Client: The target is a YciI family protein from Ohtaekwangia sp.

Target sequence: MFFLYKLIPPRPTFAQDMTDQERTIMQEHIVYWTNLINARTGVLFGPVFDPGGVWGLGILETDSLEAAENICREDPAVKTGLNTFQVMQMHIGQIRA

Starting nanobody: QVQLVETGGGLVQAGGSLRLSCAASGNIESIIIMGWFRQAPGKQRELVAAITIAGNTVYADSVKGRFTISRDNTKGSVYLQMNSLKPEDTAVYYCAAQTWDRNAYLNRYWGRGTQVTVSS

Structure prediction before any mutation:
């Protein structure tokens, strides 16, 4: 099953004005998702340049919604309380090799 | 590594205009956000304006309607057009670039800064 992960910043300007402490947490977040990609649980991740404010995207392959939610709650960005998240089931129609 | 060089600062009378330029060099393909911060004497450095590689802009409330950030379509350059300048805009203005490289490292780079002085 595939899931869309939306990482919601604490403010619309977050990507542009992170403090040094916030940047440290976001570096840990990047390491977390890089490990998910290497384990093939993560499909992709990165920032979405939304006109209303930059937010984070992730795509997961897991056995259930509960498994996806548990993975997202363990993200350092979420676990520290810096960001919130949403998770939704999705379908991959096509993906390149 | 990214290097940033600012130009265009100087002395101007209140109500005047200046245009700041910032040229990036080095690993510019990793840049995802460029912007301008400023620091006045005795104050903390603050965001003035930023622009993403997708063209999303953000402005500090104190400069909205007076300042415009833009980027060069062909180079890693960013500009700040500053109109209707006030003495409160007096500060050192720093160019900044935020990168996300292939090693999954998130970095921010700073220029050396350019002085803007607005006389009353």
């Amino acid at each position: 099953m595939f899931f869309l992960y939306k990482l919601i910043p604490p403010r619309p300007t977050f990507a542009q004005d992170m403090t040094d402490q916030e940047r440290t947490i976001m570096q840990e977040h990047i390491v977390y998702w890089t490990n998910l990609i290497n384990a093939r649980t993560g499909v992709l991740f990165g920032p979405v340049f939304d006109p209303g404010g930059v937010w984070g995207l992730g795509i997961l392959e897991t056995d259930s919604l509960e498994a996806a939610e548990n993975i997202c709650r363990e993200d350092p960005a979420v676990k520290t309380g810096l960001n919130t998240f949403q998770v939704m089931q999705m379908h991959i129609g096509q993906i390149r090799a | 590594q990214v290097q940033l060089v600012e130009t265009g600062g100087g002395l101007v009378q209140a109500g005047g205009s200046l245009r700041l330029s910032c040229a990036a060099s080095g690993n510019i393909e990793s840049i995802i956000i460029m912007g301008w911060f400023r620091q006045a004497p005795g104050k903390q450095r603050e965001l003035v304006a930023a622009i993403t590689i997708a063209g999303n802009t953000v402005y500090a409330d104190s400069v909205k309607g007076r300042f415009t950030i833009s980027r060069d379509n062909t180079k890693g350059s960013v500009y700040l057009q500053m109109n209707s300048l006030k003495p409160e805009d007096t500060a050192v203005y720093y160019c900044a670039a935020q990168t996300w490289d292939r090693n999954a490292y998130l970095n921010r780079y700073w220029g050396r800064g350019t002085q803007v002085t607005v006389s009353s």

Consultant: All structures and binding effects here are computed, not measured.

Client: What does I33F/T52I do to the nanobody?

Consultant: Predicted binding is far weaker. In the starting design, our parent, Ile33 in CDR1 rests on the target's Ala15, and Thr52 in CDR2 on its Phe49. The mutant cannot be placed reliably on the target. Crowding is plausible, but neither swap can be blamed alone.

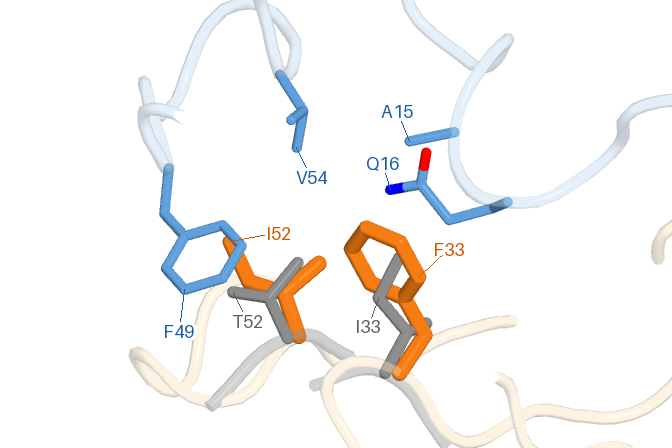
I33F/T52I near target Ala15 and Phe49, with old side chains gray, new ones orange and target residues blue. Here and below, any dashes link polar atoms that lie close in one sampled model; the description keeps to bonds found in a majority of the models.

Client: What about I32L, in CDR1?

Consultant: Predicted binding is essentially unchanged, so the parent stays. Either side chain lies against the target's Phe49, suggesting that this greasy contact tolerates a shift in branching.

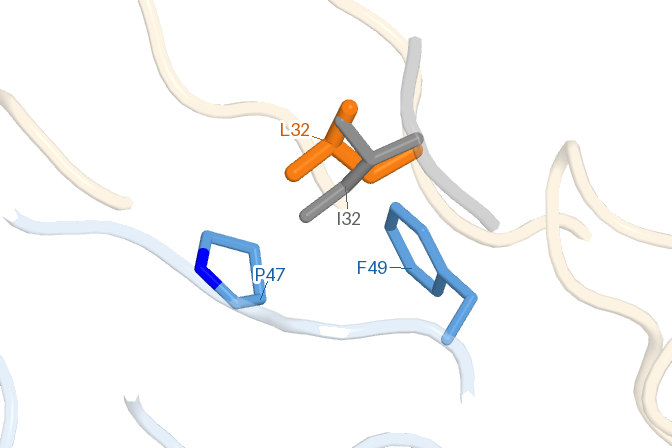
I32L beside target Pro47 and Phe49.

Client: And L106T, in CDR3?

Consultant: The calculation disfavors it. The binder's Leu106 leans on target Ile30 while its backbone hydrogen-bonds to Arg23 and Gln27. Threonine retains only a hydrogen bond to Gln27, and is probably too short and polar to cover Ile30.

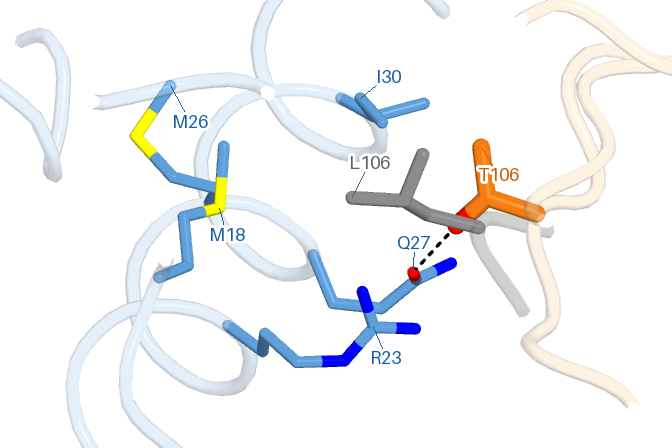
L106T with target Arg23, Gln27 and Ile30.

Client: How does the charge reversal R108E fare?

Consultant: It is expected to reduce affinity greatly. Arg108 in CDR3 lies against the target's Arg23 despite their shared positive charge, and glutamate turns that into a salt bridge. This looks helpful, so the contacts don't explain the loss.

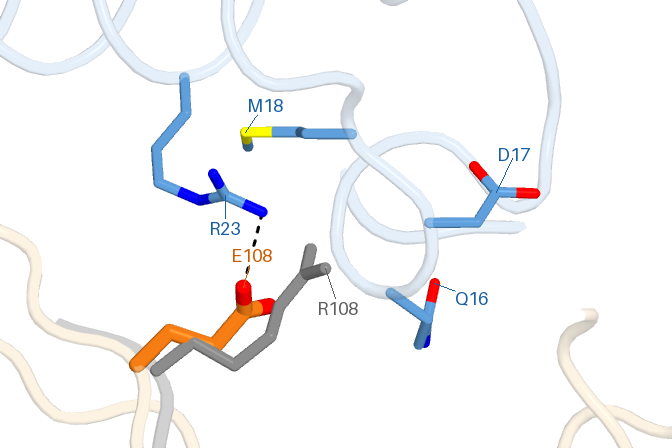
R108E near target Asp17, Met18 and Arg23.

Client: What happens with A54W, in CDR2?

Consultant: This mutant is much less likely to bind, by the model. Alanine already touches the target's Phe49, and tryptophan finds no additional partner. The large ring may simply be hard to accommodate there.

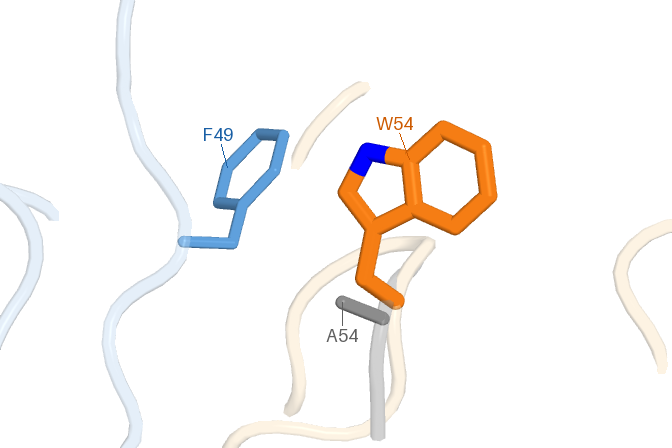
A54W beside target Phe49.

Client: And Q98F, in CDR3?

Consultant: The calculation strongly disfavors it. The binder's Gln98 only grazes target Ala15 and Arg23, and with phenylalanine no dependable binding arrangement emerges. A rigid aromatic ring may fit poorly near the base of the loop.

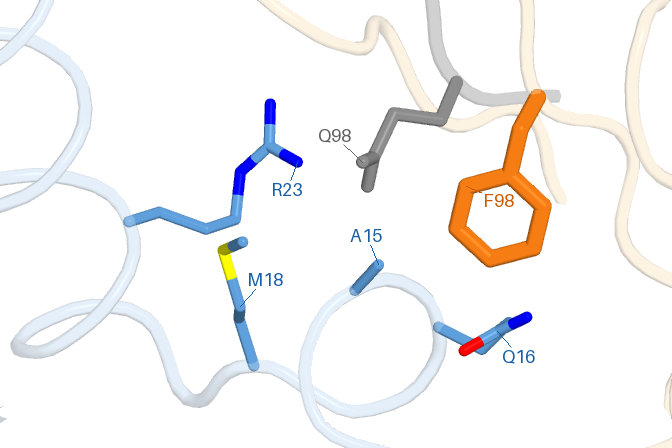
Q98F near target Ala15 and Arg23.

Client: What does W100I/Y105L do in the same loop?

Consultant: It weakens predicted binding. The binder's Trp100 spreads across target Ile30, Phe45, Gly46 and Pro47, whereas isoleucine reaches only Pro47. Binder position 105 just skims target Gln27 either way. Lost hydrophobic coverage seems the likelier cause, though the pair doesn't isolate it.

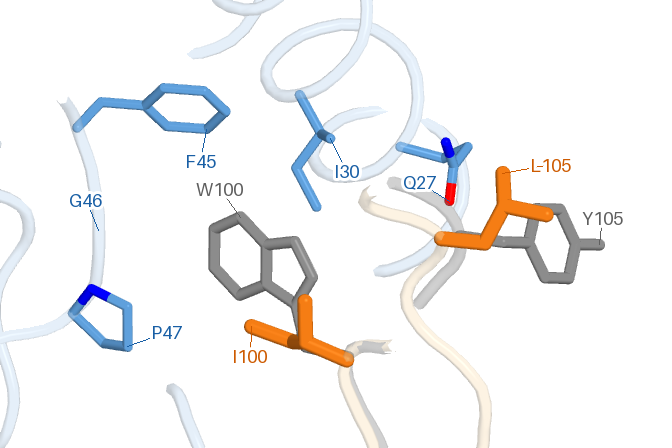
W100I/Y105L with target Gln27, Ile30, Phe45 and Pro47.

Client: What about I33Y on its own?

Consultant: It is less likely to bind, by the model. Tyrosine keeps isoleucine's contact with target Ala15 and adds Gln16 and Phe49, while the binder's framework Leu47 picks up target Thr13. Touching more need not mean fitting better. An aromatic may be too bulky here, which would also agree with I33F/T52I.

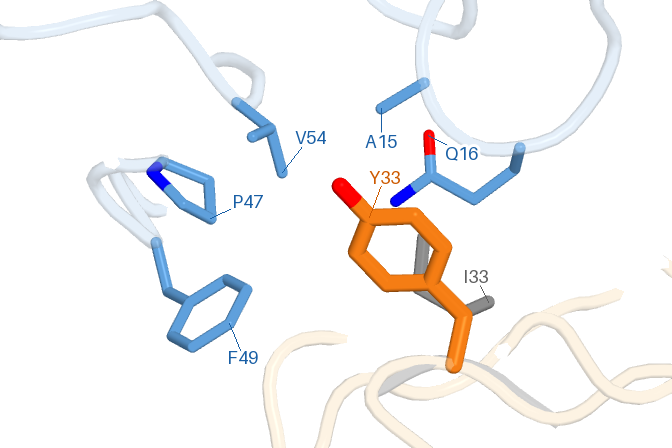
I33Y among target Ala15, Gln16 and Phe49.

Client: How does A104N, in CDR3, come out?

Consultant: Predicted binding is stronger, and this mutant becomes the parent. Alanine hardly reaches Ile30 and Thr34 on a target helix. Asparagine settles against Ile30, and its backbone hydrogen-bonds to target Gln27. The somewhat larger polar residue seems to seat the loop more snugly along that helix.

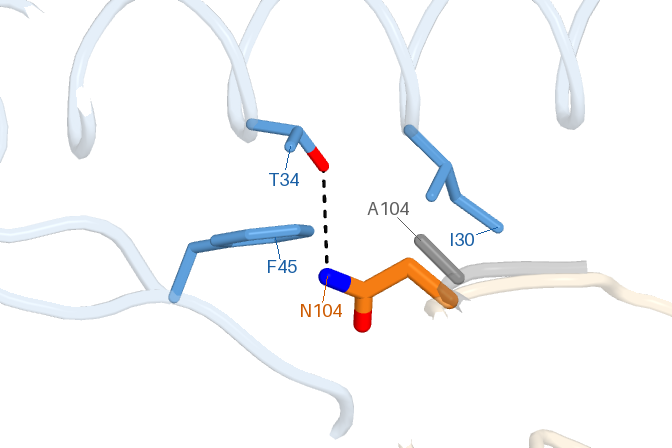
A104N near target Ile30, Thr34 and Phe45.

Client: What does T52L do to that parent?

Consultant: It is expected to reduce affinity sharply. Threonine meets only the target's Phe49, while leucine also reaches Gln16 and Val54. Together with I33F/T52I, this suggests that a larger hydrophobic side chain is unwelcome here, despite the added contacts.

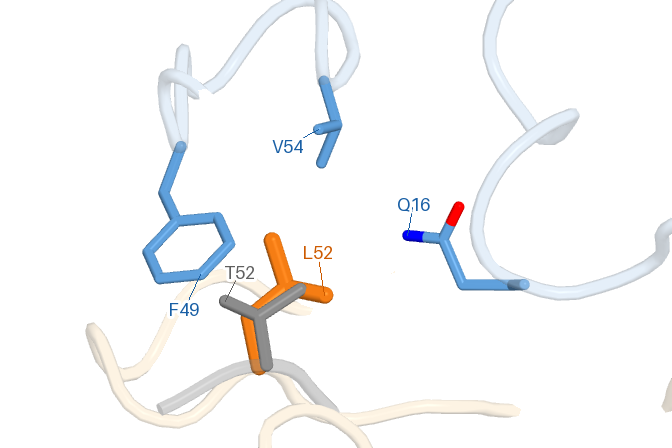
T52L among target Gln16, Phe49 and Val54.

Client: And W100Y/L106M?

Consultant: The pair is disfavored by the calculation. At binder position 100, tyrosine keeps target Ile30 and Pro47 but loses Phe45. At 106, methionine retains target Ile30 and the backbone bond to Gln27, but trades packing against Arg23 for Met26 and Gln27. Either the smaller ring or the shifted packing could be responsible.

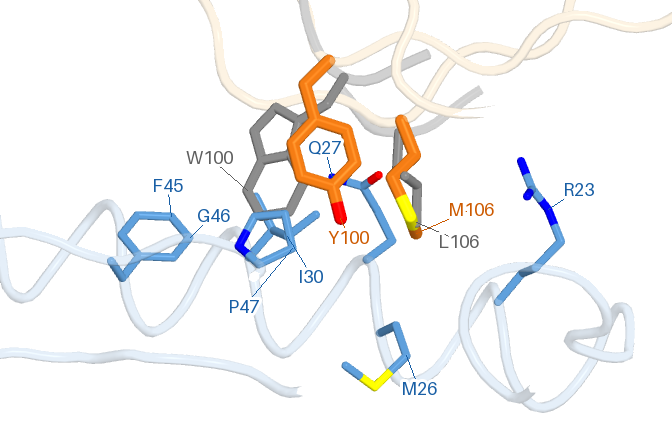
W100Y/L106M with target Arg23, Met26, Ile30, Phe45 and Pro47.

Client: What comes of N56R/L106P?

Consultant: Predicted binding is much weaker. In the parent, CDR2's Asn56 brushes target Phe49, Asp50 and Pro51, while Leu106 nestles against target Arg23 and Ile30 and bonds to Gln27 through its backbone. The mutant gives no trustworthy complex. Proline restricts the backbone and lacks an amide hydrogen, so it could disrupt that arrangement, though the arginine may contribute.

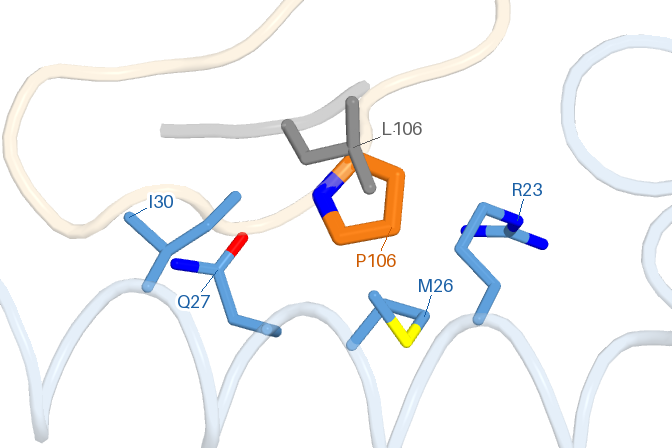
L106P laid onto the earlier design's pose, near target Arg23, Gln27 and Ile30.

Client: How about L106S alone?

Consultant: By the model, it is far less likely to bind. Serine preserves the backbone bond to target Gln27 but gives up leucine's contacts with Arg23 and Ile30. As with threonine, the implication is that hydrogen bonding cannot replace the nonpolar side chain.

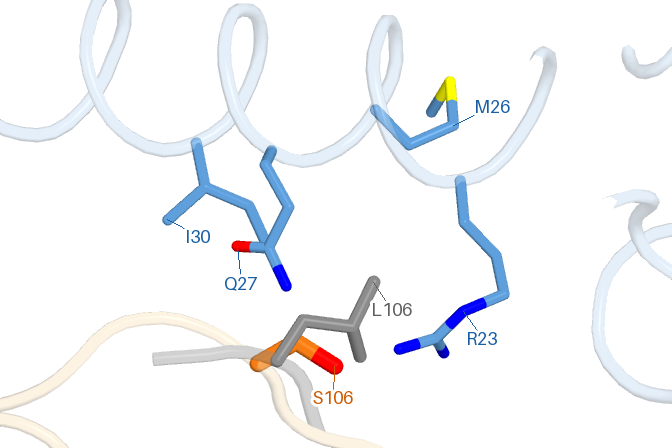
L106S facing target Arg23, Gln27 and Ile30.

Client: What does I53M do in CDR2?

Consultant: The calculation finds little difference, and isoleucine is kept. Both residues touch the target's Phe49. Like binder position 32, this spot appears to accept another hydrophobic side chain of similar size.

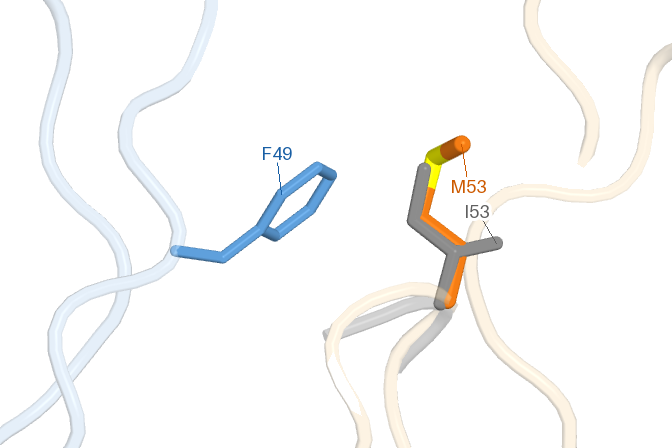
I53M beside target Phe49.

Client: And T52D?

Consultant: That swap is expected to enhance affinity, and it joins A104N in the parent. Aspartate sits against the target's Phe49 just as threonine does, so the contacts don't account for the gain. Set beside the leucine and isoleucine mutants, it suggests a preference for a short, polar side chain.

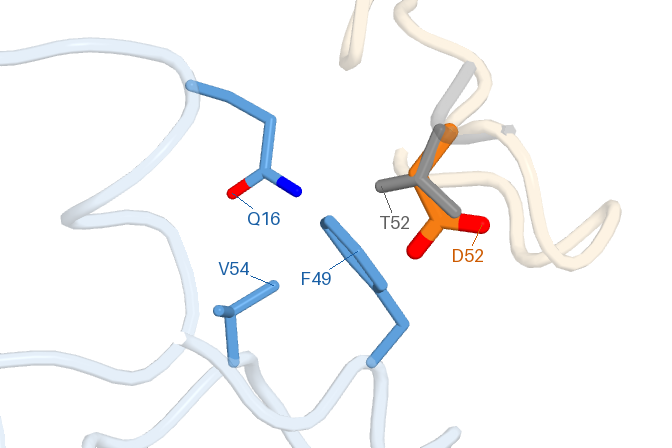
T52D among target Gln16, Phe49 and Val54.

Client: Where does V58N/W100I land?

Consultant: Its predicted binding is weaker than the new parent's. Val58 in CDR2 lies against target Thr13 and Gln16, whereas asparagine merely skims Thr13. Isoleucine holds none of tryptophan's contacts with target Ile30, Phe45 and Pro47. Elsewhere, binder Tyr105 gains target Gln27 and binder Leu47 loses target Asp17. Both swaps shed packing, so both may matter.

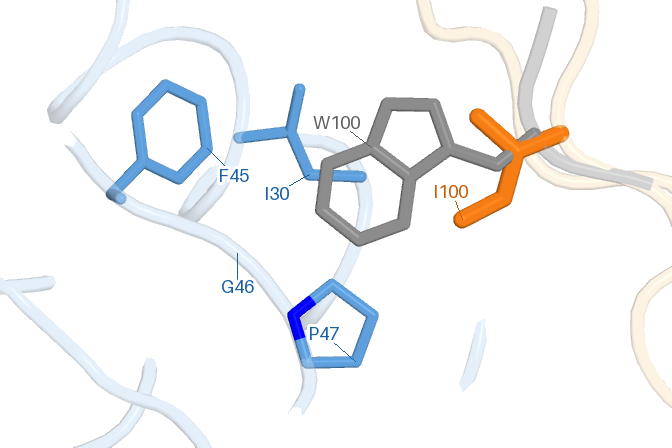
W100I with target Ile30, Phe45 and Pro47.

Client: What about W100M by itself?

Consultant: The model makes it less likely to bind. Methionine reaches target Ile30 and Pro47 but misses Phe45, and a new salt bridge from binder Arg108 to target Asp20 evidently doesn't compensate. This mutant isolates position 100, supporting the idea that the patch needs tryptophan's broad ring.

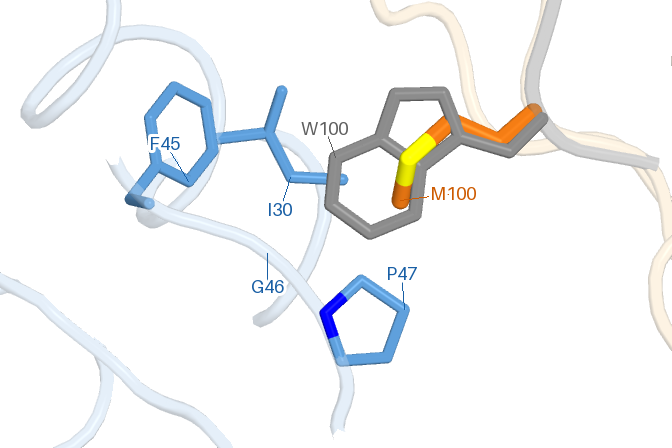
W100M facing target Ile30, Phe45 and Pro47.

Client: How does E29S/Q98L fare?

Consultant: The calculation favors it, and both swaps are carried forward. Position 29 in CDR1 has no lasting contact with the target before or after. At 98, glutamine's hydrogen bond to the backbone of target Ala15, present in this parent, gives way to leucine's light touch on Ala15 and Arg23. Meanwhile, binder Leu106 gains a backbone bond to target Arg23. The loop may settle differently, but neither swap can take the credit alone.

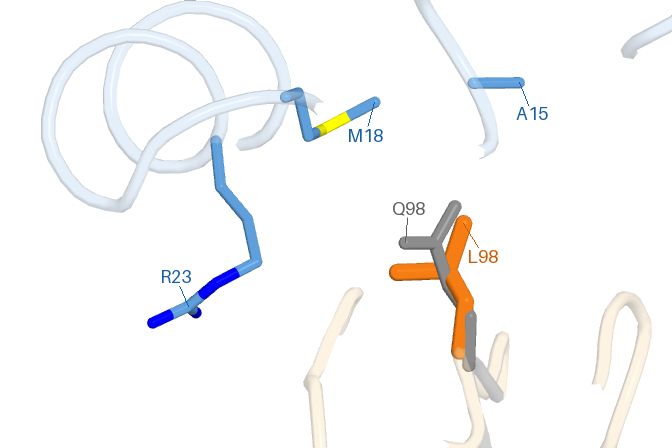
Q98L near target Ala15, Met18 and Arg23.

Client: And L98P?

Consultant: Predicted binding is far weaker, so leucine stays. It has only glancing contact with target Ala15 and Arg23, yet with proline the nanobody finds no convincing placement. Given Q98F too, this position may matter more for CDR3's shape than for direct contact.

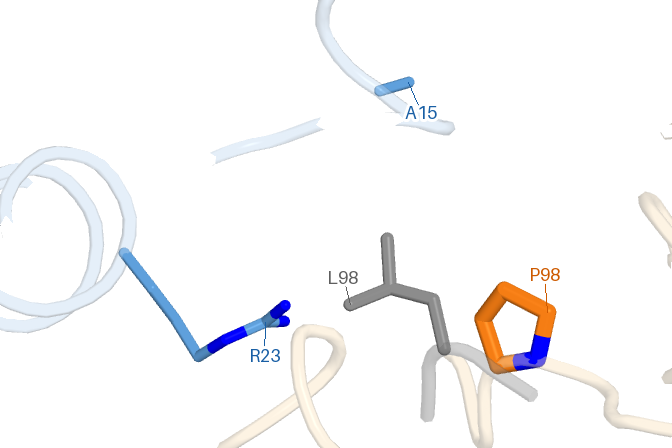
L98P near target Ala15 and Arg23.

Client: Which design is best overall?

Consultant: The one carrying E29S/T52D/Q98L/A104N. Its predicted binding is far stronger than the starting nanobody's, and its interface is modelled with confidence.

Its sequence: QVQLVETGGGLVQAGGSLRLSCAASGNISSIIIMGWFRQAPGKQRELVAAIDIAGNTVYADSVKGRFTISRDNTKGSVYLQMNSLKPEDTAVYYCAALTWDRNNYLNRYWGRGTQVTVSS

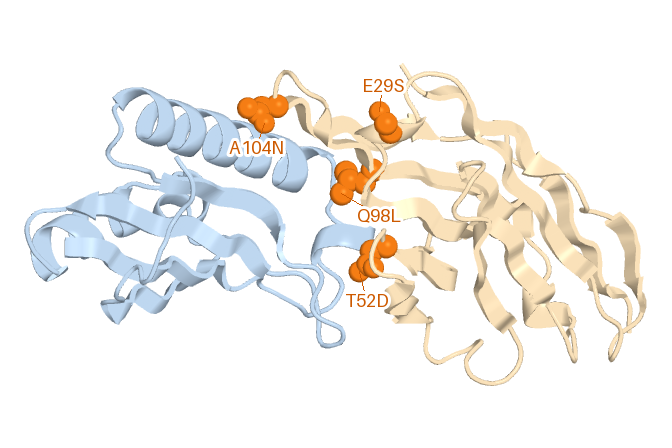
The whole final complex, with the target pale blue, the binder pale orange and side chains that differ from the start as orange spheres.

Client: So what does this target want from a binder?

Consultant: The predictions favor a CDR3 that covers the hydrophobic surface around target Ile30. That means tryptophan at 100, extending to target Phe45 and Pro47, and leucine at 106, with backbone bonds to target Arg23 and Gln27. Asparagine suits 104, where it also hydrogen-bonds to target Thr34 in the final complex. There the binder's Arg108 bonds to the backbone of target Ala15, Gln16 and Met18, which may be why it is preferred to glutamate.

Around target Phe49, the predictions favor medium hydrophobic residues at binder positions 32 and 53, aspartate at 52 and a small residue at 54. They argue against aromatics at 33, larger hydrophobics at 52, phenylalanine or proline at 98, smaller side chains at 100 and short polar ones at 106. Extra contacts or a new salt bridge alone do not ensure stronger predicted binding.